# What this TIGR04076 family protein asks of a helical minibinder

Target, a TIGR04076 family protein from Candidatus Bathyarchaeota: MKMAKIVVTIVDGECQGGHHRIGDRFEIESVTPQGMCLGAWGSISPYVVALRCGGEFPWEEVGTRTRIHCPDPKGIILEVEKS

Starting minibinder, 94 residues: SEEEREELLKKGIDIMEKIVDFYKDELSEEVYEEIEDLLDEIRDVSPDNFPKFHYLAQRILAILLDNGYIDEFELYKYQQDINDIIVSVILLPN

Structure prediction before any mutation:
Amino acid sequence: MKMAKIVVTIVDGECQGGHHRIGDRFEIESVTPQGMCLGAWGSISPYVVALRCGGEFPWEEVGTRTRIHCPDPKGIILEVEKS
Amino acid sequence: SEEEREELLKKGIDIMEKIVDFYKDELSEEVYEEIEDLLDEIRDVSPDNFPKFHYLAQRILAILLDNGYIDEFELYKYQQDINDIIVSVILLPN
């Protein structure tokens, strides 16, 4: 395996479009996750890509994990983590 | 560095202020007040909390979209400006 896997997990909130549930899990390598709604992907994509490029989150004590809110204020929170 | 993260946050805030300023004469009073409250929150974001900056910026863009001031293409363009800031912060050395 030449590239790190990024794991995305829905950890809180409620998807108003009915697309996602708490506990849903996606493994991301070189393709976008199947079944993820566009808003959720748009919110996490810069974090996912930057982690795959060797970046770390300077705002986190564990720089390979962060939580991102989807664009809907009543929506979901996604945890993005380097595997 | 912390200094570089502070400068990137200031750039992000400036981007959001310029977007809102461009539409301010078209906004209803209610929408304007809601957006200004979010801008006040953005101005107080710590450079150690970029996800909060990102979330608040996205809320402002969603309000503009939901009330018909921008379309999905404009939303996409503005989101790219914000994403450039986010990626720059994550890829900064130390």

The site combines a helical stretch of the target (Leu38 to Cys53), the loop after it (Gly55 to Trp59), the strand residues Arg67 to His69, and a loop with Cys70, Pro71 and Pro73. Much of it is greasy or aromatic, with polar spots such as Ser43 and the hydroxyl of Tyr47.

The binder meets it mainly with helices 3 and 4. On helix 3, Phe50 and Pro51 lie against the target's Trp59, His54 packs on Ser43 and Tyr47 and hydrogen-bonds to Tyr47, and Tyr55 and Arg59 reach Pro73. On helix 4, Ile90 sits among the target's Tyr47, Ala50, Gly55, Phe57 and Trp59, while its backbone hydrogen-bonds with that of Glu56. Asn83, Ile86 and Val87 cover Pro46.

Nothing here is measured: the structures are predicted, and every effect on binding comes from how a structure prediction model scores the interface. Each design below is built on the working design, the best one so far, and compared with it.

## Ser1 to Gly, Asn49 to Tyr, Gln58 to Leu

This design is more likely to bind, by the model, so all three swaps join the working design. Binder residue 49, in the loop before helix 3, goes from grazing the target's Trp59 as Asn to packing on it as Tyr. On helix 3, Gln58 hydrogen-bonds to the target's Ser43 and packs on Pro71; Leu58 gives up the hydrogen bond but packs on both. Residue 1 has no steady contact either way. A likely reason is the added aromatic and greasy surface, though the swaps aren't separated. Some contacts from the binder's Arg5 and Val89 to the target's Pro58 and Trp59 disappear.

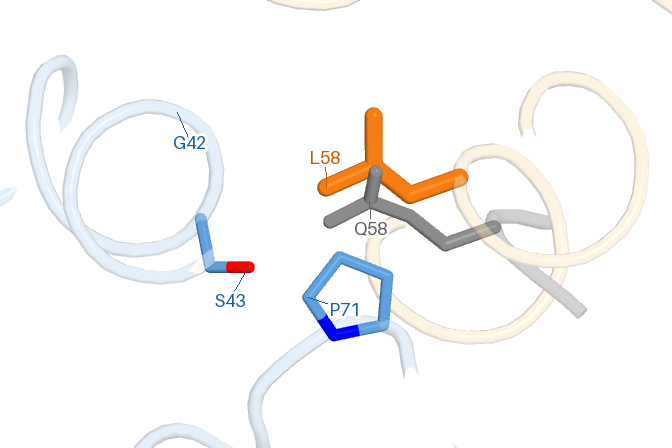
Gln58 to Leu beside the target's Gly42, Ser43 and Pro71, with the old side chain in gray, the new one in orange and target residues in blue. In every panel, a dashed line is a polar contact in that particular model; only those that persist from model to model count as bonds in the text.

## His54 to Tyr, Ile90 to Glu, Leu91 to Met

The design ranks far lower than the working design, which stays unchanged. Before the swaps, the binder's His54 packs on the target's Ser43, Pro46 and Tyr47 and hydrogen-bonds to Tyr47. Ile90 fills the greasy patch around Ala50, Phe57 and Trp59, and Leu91 only grazes Gly55. Afterward the model can't place the binder reliably, so there are no new contacts to interpret. Glu90 is the natural suspect, since it puts a negative charge where a greasy side chain was buried, but the other two swaps may share the blame.

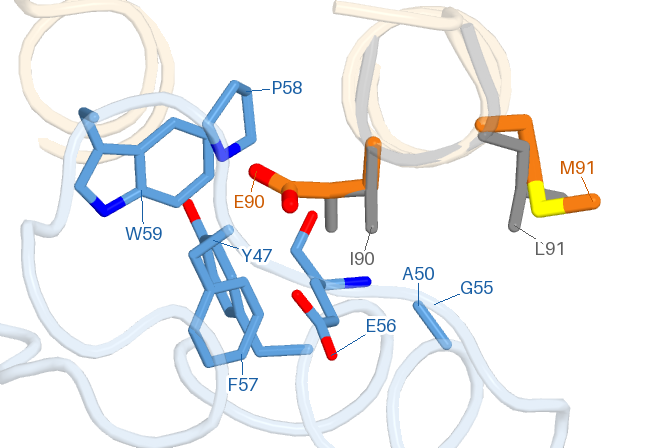
Ile90 to Glu and Leu91 to Met, laid onto the earlier design's pose, near the target's Tyr47, Ala50, Phe57 and Trp59.

## Tyr49 to Arg, Arg59 to Met, Ile86 to Val

Predicted binding is diminished, and none of these swaps is kept. The visible loss is at binder residue 49: Tyr packs on the target's Trp59, while Arg finds no steady partner. Met59 still packs on the target's Pro73, as Arg59 did, and Val86 still covers Pro46 and Tyr47, as Ile86 did. The binder's Arg5 even gains contact with Pro58. Losing the aromatic contact at Trp59 is the simplest explanation, though the shorter Val86 could also cost something.

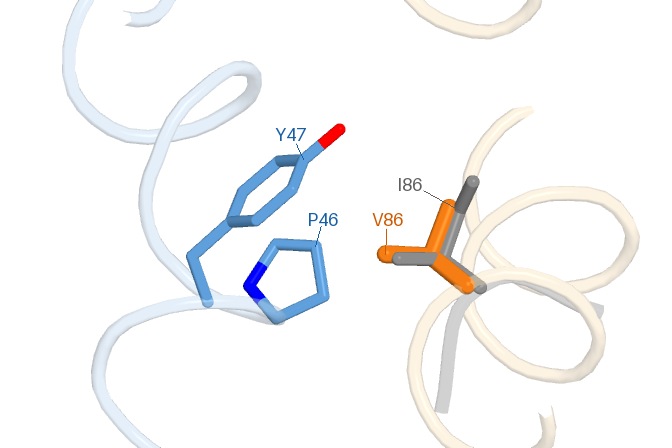
Ile86 to Val against the target's Pro46 and Tyr47.

## Arg5 to Lys

By the model, this design is about as likely to bind as the working design, which carries on without the swap. Residue 5 is on helix 1 of the binder, at the edge of the site, and in the working design it has no steady contact with the target. Lys5 has none either. Exchanging one positive side chain for another where neither is engaged would be expected to matter little. The binder's Ile90 does lose its packing on the target's Tyr47, with no clear effect on the ranking.

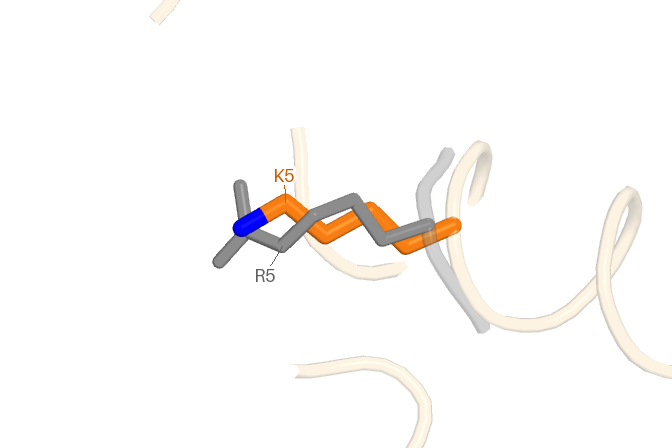
Arg5 to Lys, with no target residue close enough to be drawn.

## Ile19 to Arg, Pro51 to Asn, Leu58 to Arg

The modelled interaction gets weaker, and the working design keeps its Ile19, Pro51 and Leu58. Two of these touch the target: Pro51 packs on Trp59 and Ile68, and Leu58 packs on Ser43 and Pro71. Ile19, on helix 1, has no steady target contact. With all three changed, the binder has no dependable placement, so the new side chains can't be assigned partners. Replacing greasy contacts with polar or charged groups probably hurts, but which swap matters most is unresolved.

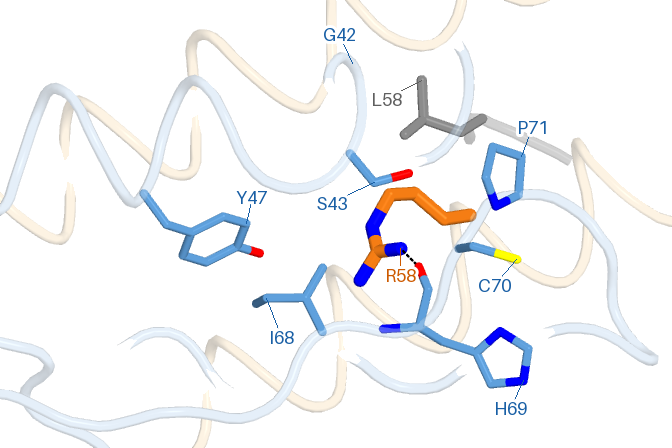
Leu58 to Arg near the target's Ser43, Tyr47, His69 and Pro71.

## Leu58 to Gln, Asn83 to Ile, Ile86 to Val, Ile90 to Met

This one is far less likely to bind, by the model, and all four swaps are dropped. They replace the binder's Leu58 on the target's Ser43 and Pro71, Asn83 on Pro46, Ile86 on Pro46 and Tyr47, and Ile90 in the patch from Tyr47 to Trp59. The predicted placement is again too uncertain to read new contacts from. Met90 is still greasy, so charge can't be the problem there; its different shape may fit less well. With four changes at once, that remains a guess.

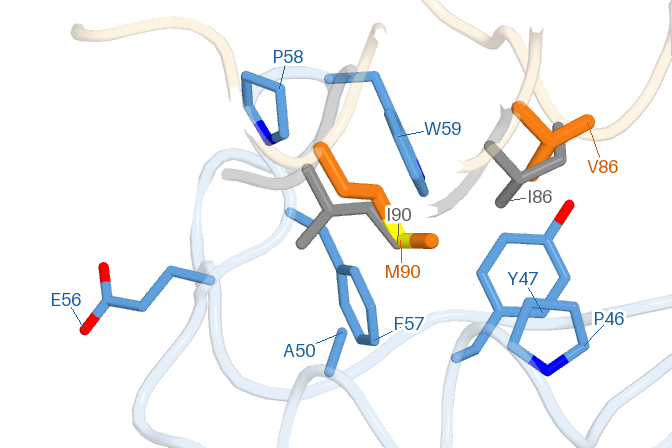
Ile90 to Met and Ile86 to Val near the target's Pro46, Tyr47, Phe57 and Trp59.

## Ala62 to Tyr

The swap is predicted to boost binding by a large margin, and Tyr62 enters the working design. Residue 62 lies on helix 3 of the binder, one turn beyond Leu58. Ala62 is too short to make steady contact with the target; Tyr62 packs on Pro71. As this is the only change, the gain belongs to it. The likely reason is a larger aromatic surface against a proline. The binder's Ile90 loses its contact with the target's Tyr47, which evidently doesn't cancel the benefit.

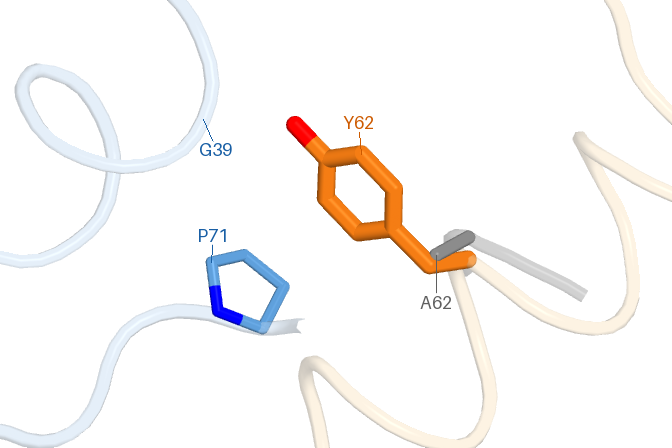
Ala62 to Tyr beside the target's Gly39 and Pro71.

## His54 to Asn

The design falls far below the working design, so His54 stays. This is a single swap, which makes it informative. His54 packs on the target's Ser43 and Tyr47 and hydrogen-bonds to Tyr47. Asn54 keeps a hydrogen bond and some packing at Tyr47, and its side chain adds a hydrogen bond to the backbone of Ser43. The binder's Ile90 also regains Tyr47. Polar contacts are therefore not what's missing; the smaller Asn probably fills the space less well than the His ring.

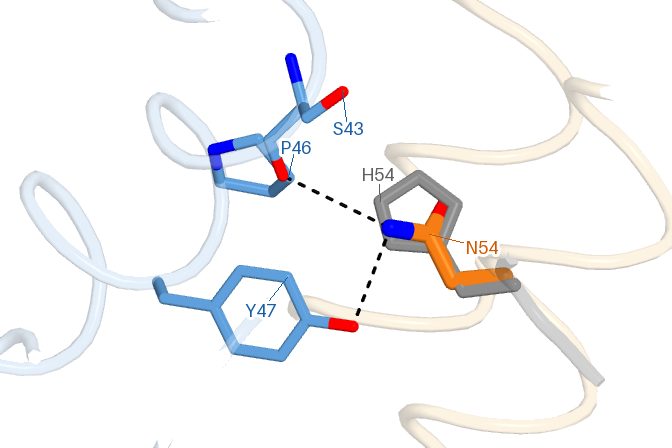
His54 to Asn near the target's Ser43, Pro46 and Tyr47.

## Val87 to Ile, Val89 to Glu, Ile90 to Phe, Asn94 to His

Predicted binding drops sharply, and the working design stays as it was. Phe90 still packs on the target's Ala50, Phe57 and Trp59 but loses Gly55. Ile87 packs more firmly on Pro46, Glu89 grazes Pro58 and Trp59 much as Val89 did, and His94 has no steady contact. Elsewhere, the binder's Phe50 loses Trp59, while Arg5, Pro51 and Tyr55 each gain a contact. One possible reason is the charge of Glu89 beside greasy Pro58 and Trp59, but the bulkier Phe90 can't be ruled out.

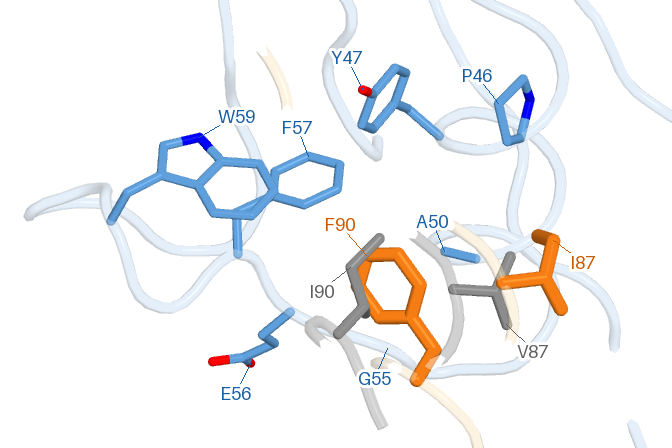
Ile90 to Phe and Val87 to Ile among the target's Pro46, Ala50, Phe57 and Trp59.

## Tyr49 to Asn, Tyr55 to Arg, Val89 to Leu

The design ranks far lower, and none of the three swaps is carried forward. Asn49 loses the packing that Tyr49 has on the target's Trp59. Arg55 still packs on His69, as Tyr55 does, and Leu89 packs on Pro58 and Trp59 where Val89 only grazes them. The binder's Arg5, Ile90 and Leu91 gain contacts too. Losing an aromatic partner for Trp59 probably contributes, but the contacts alone don't account for so large a fall.

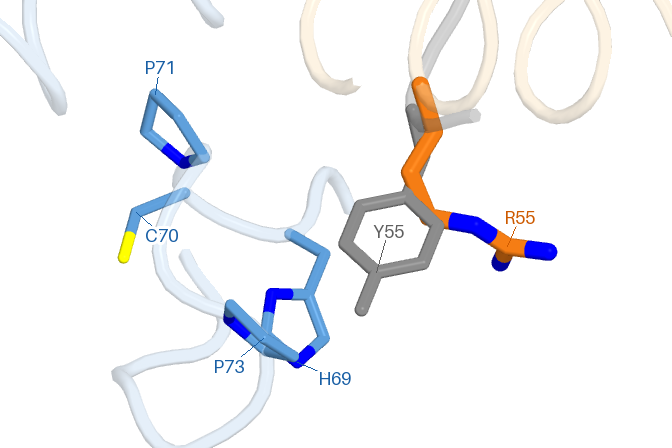
Tyr55 to Arg near the target's His69, Cys70, Pro71 and Pro73.

## Phe73 to Glu, Gln79 to Glu, Ser88 to Ala

By the model, this design is more likely to bind, and the three helix 4 swaps become part of the working design. None of them makes a steady contact with the target, before or after; Gln79 merely grazes Gly42. What changes is nearby: the binder's Ile90 now packs on the target's Tyr47 and Glu56 as well as its earlier partners. That fits the better ranking, but the contacts don't show how these swaps would cause it.

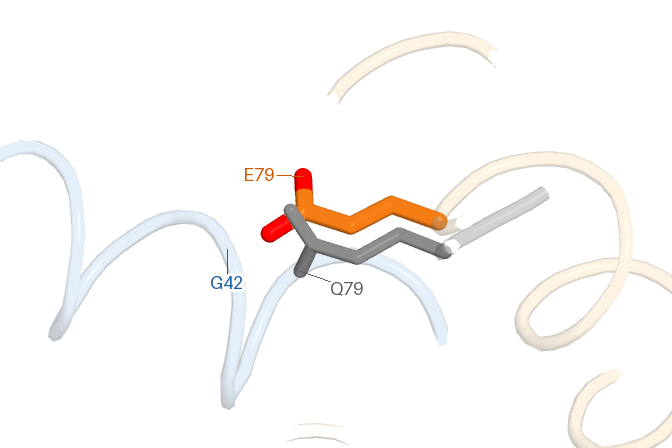
Gln79 to Glu near the target's Gly42.

## Pro51 to Gln

This single swap is predicted to diminish binding severely, so Pro51 remains. Pro51 packs on the target's Trp59 and Ile68. Gln51 keeps Trp59, adds Tyr47, and hydrogen-bonds to Trp59, Thr66 and the backbone of Arg67, but it loses Ile68. The longer contact list comes with a much worse ranking. A plausible reason is that a polar side chain pays to shed water in a place that suits a compact, greasy one.

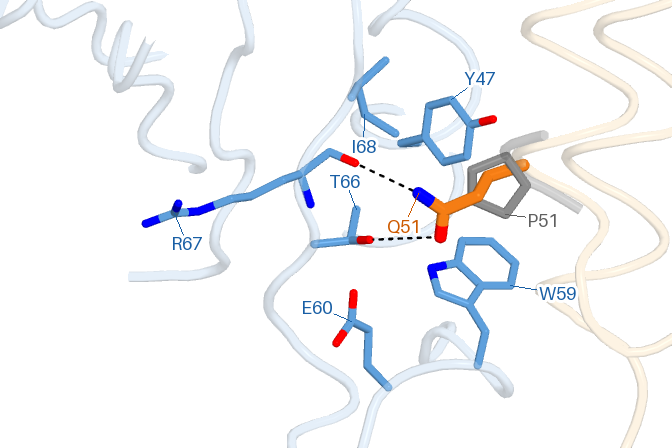
Pro51 to Gln near the target's Tyr47, Trp59, Thr66 and Ile68.

## Asn83 to Asp, Val89 to Leu, Ile90 to Val

The model sees practically no difference, and the swaps are not adopted. Asp83 still packs on the target's Pro46 and gains a hydrogen bond to Ser45. Val90 keeps Ala50, Gly55, Phe57 and Trp59 but loses Tyr47 and Glu56, as expected of a shorter side chain. Leu89 has no steady contact. Gains and losses may offset each other here, so the tie doesn't prove each swap harmless.

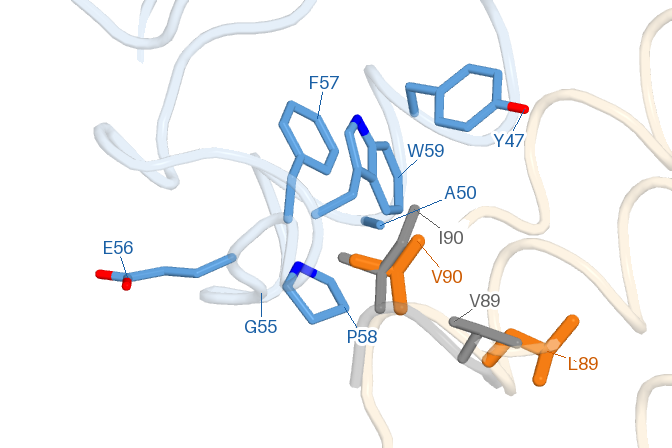
Ile90 to Val and Val89 to Leu near the target's Tyr47, Ala50, Phe57 and Trp59.

## Arg5 to Lys, Glu74 to Asp, Tyr76 to Phe, Gln80 to Asp

The modelled interaction gets stronger, and all four swaps are kept. Only one creates a steady contact: on helix 4, Phe76 packs on the target's Leu38, which Tyr76 did not. Lys5 loses a glancing touch on Pro58, and residues 74 and 80 stay clear of the target. Removing the polar hydroxyl from residue 76 plausibly suits a greasy neighbor like Leu38, though the other swaps may contribute.

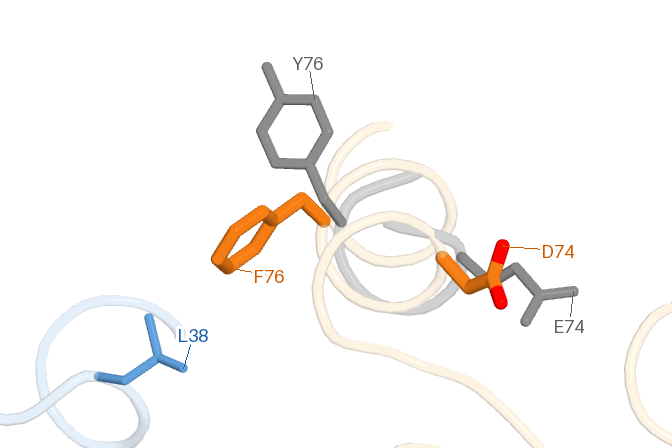
Tyr76 to Phe and Glu74 to Asp near the target's Leu38.

## Pro51 to Ser, His54 to Gln, Leu58 to Trp, Tyr62 to Gln

This design is much less likely to bind, by the model, and the working design keeps all four helix 3 residues. Together they cover the target's Trp59 and Ile68 (Pro51), Ser43, Pro46 and Tyr47 (His54), and Pro71 (Leu58 and Tyr62). After the swaps no reliable placement emerges. Losing the greasy or aromatic surface of Pro51 and Tyr62 likely hurts, but the individual shares are unknown.

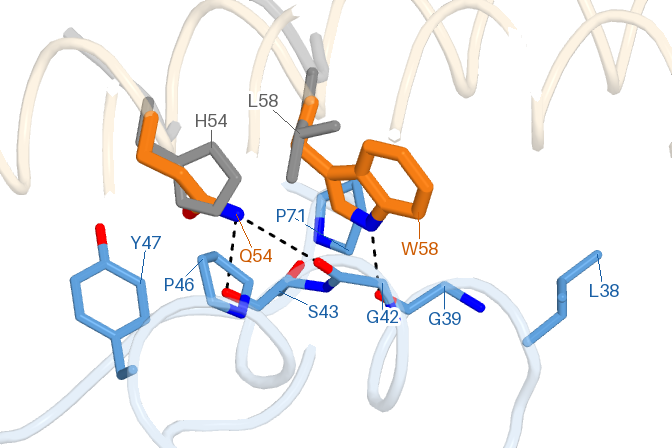
His54 to Gln and Leu58 to Trp near the target's Ser43, Pro46, Tyr47 and Pro71.

## Glu72 to Ala, Leu75 to Ala, Glu79 to Lys, Leu91 to Ile

The design ranks far below the working design, and its swaps are discarded. The binder's Leu91 packs on the target's Cys53; Ile91 has no steady contact. Ala72 and Ala75 no longer graze Leu38, and Phe76 loses its packing there. Lys79 still only grazes Gly42, and Leu58 loses Pro71. Trimming Leu75 to Ala removes greasy surface near Leu38, a possible factor among several.

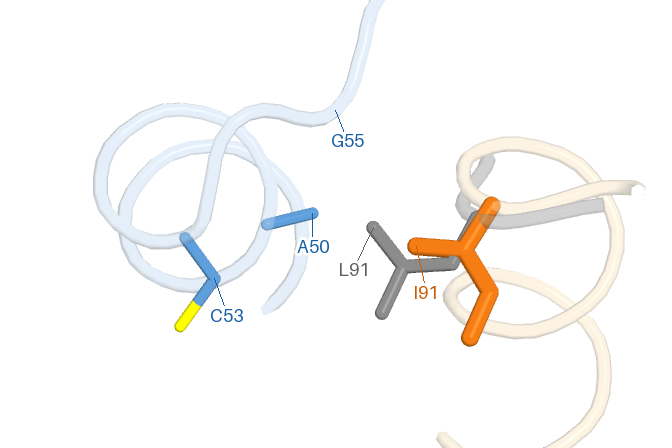
Leu91 to Ile near the target's Ala50, Cys53 and Gly55.

## The design that comes out on top

The best design is the one formed when Lys5, Asp74, Phe76 and Asp80 join the earlier kept swaps. It is predicted to be far more likely to bind than the starting minibinder, with a confidently modelled interface.

Final design: GEEEKEELLKKGIDIMEKIVDFYKDELSEEVYEEIEDLLDEIRDVSPDYFPKFHYLALRILYILLDNGYIDEEDLFKYEDDINDIIVAVILLPN

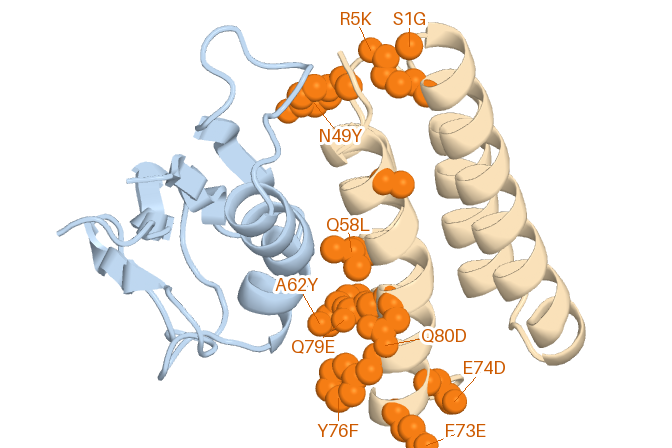
The whole final complex, with the target in pale blue, the binder in pale orange and the side chains that differ from the start as orange spheres.

## What this target wants from a binder

The predictions favor a compact, mostly greasy helix 3. Keep Pro51 on the target's Trp59 and Ile68, and His54 on Ser43 and Tyr47: the single swaps to Gln51 and Asn54 both rank far lower despite making hydrogen bonds. Tyr62 on Pro71 has the clearest support of any gain. Leu58 also looks suited to Ser43 and Pro71, and Tyr49 to Trp59, but their evidence comes from combined swaps.

On helix 4, position 90 wants a greasy side chain that fits the patch from Tyr47 to Trp59. Ile works, and Val appears in a design that ties; Glu, Met and Phe appear only in designs that rank far lower, always with other changes. Phe76 on Leu38 and Leu91 on Cys53 are reasonable choices with similar doubt.

Avoid judging a swap by its hydrogen bonds or its number of neighbors alone. Be wary of placing charged or polar groups against the greasy surface, and leave the edge at residue 5 for later, since Arg and Lys look interchangeable there.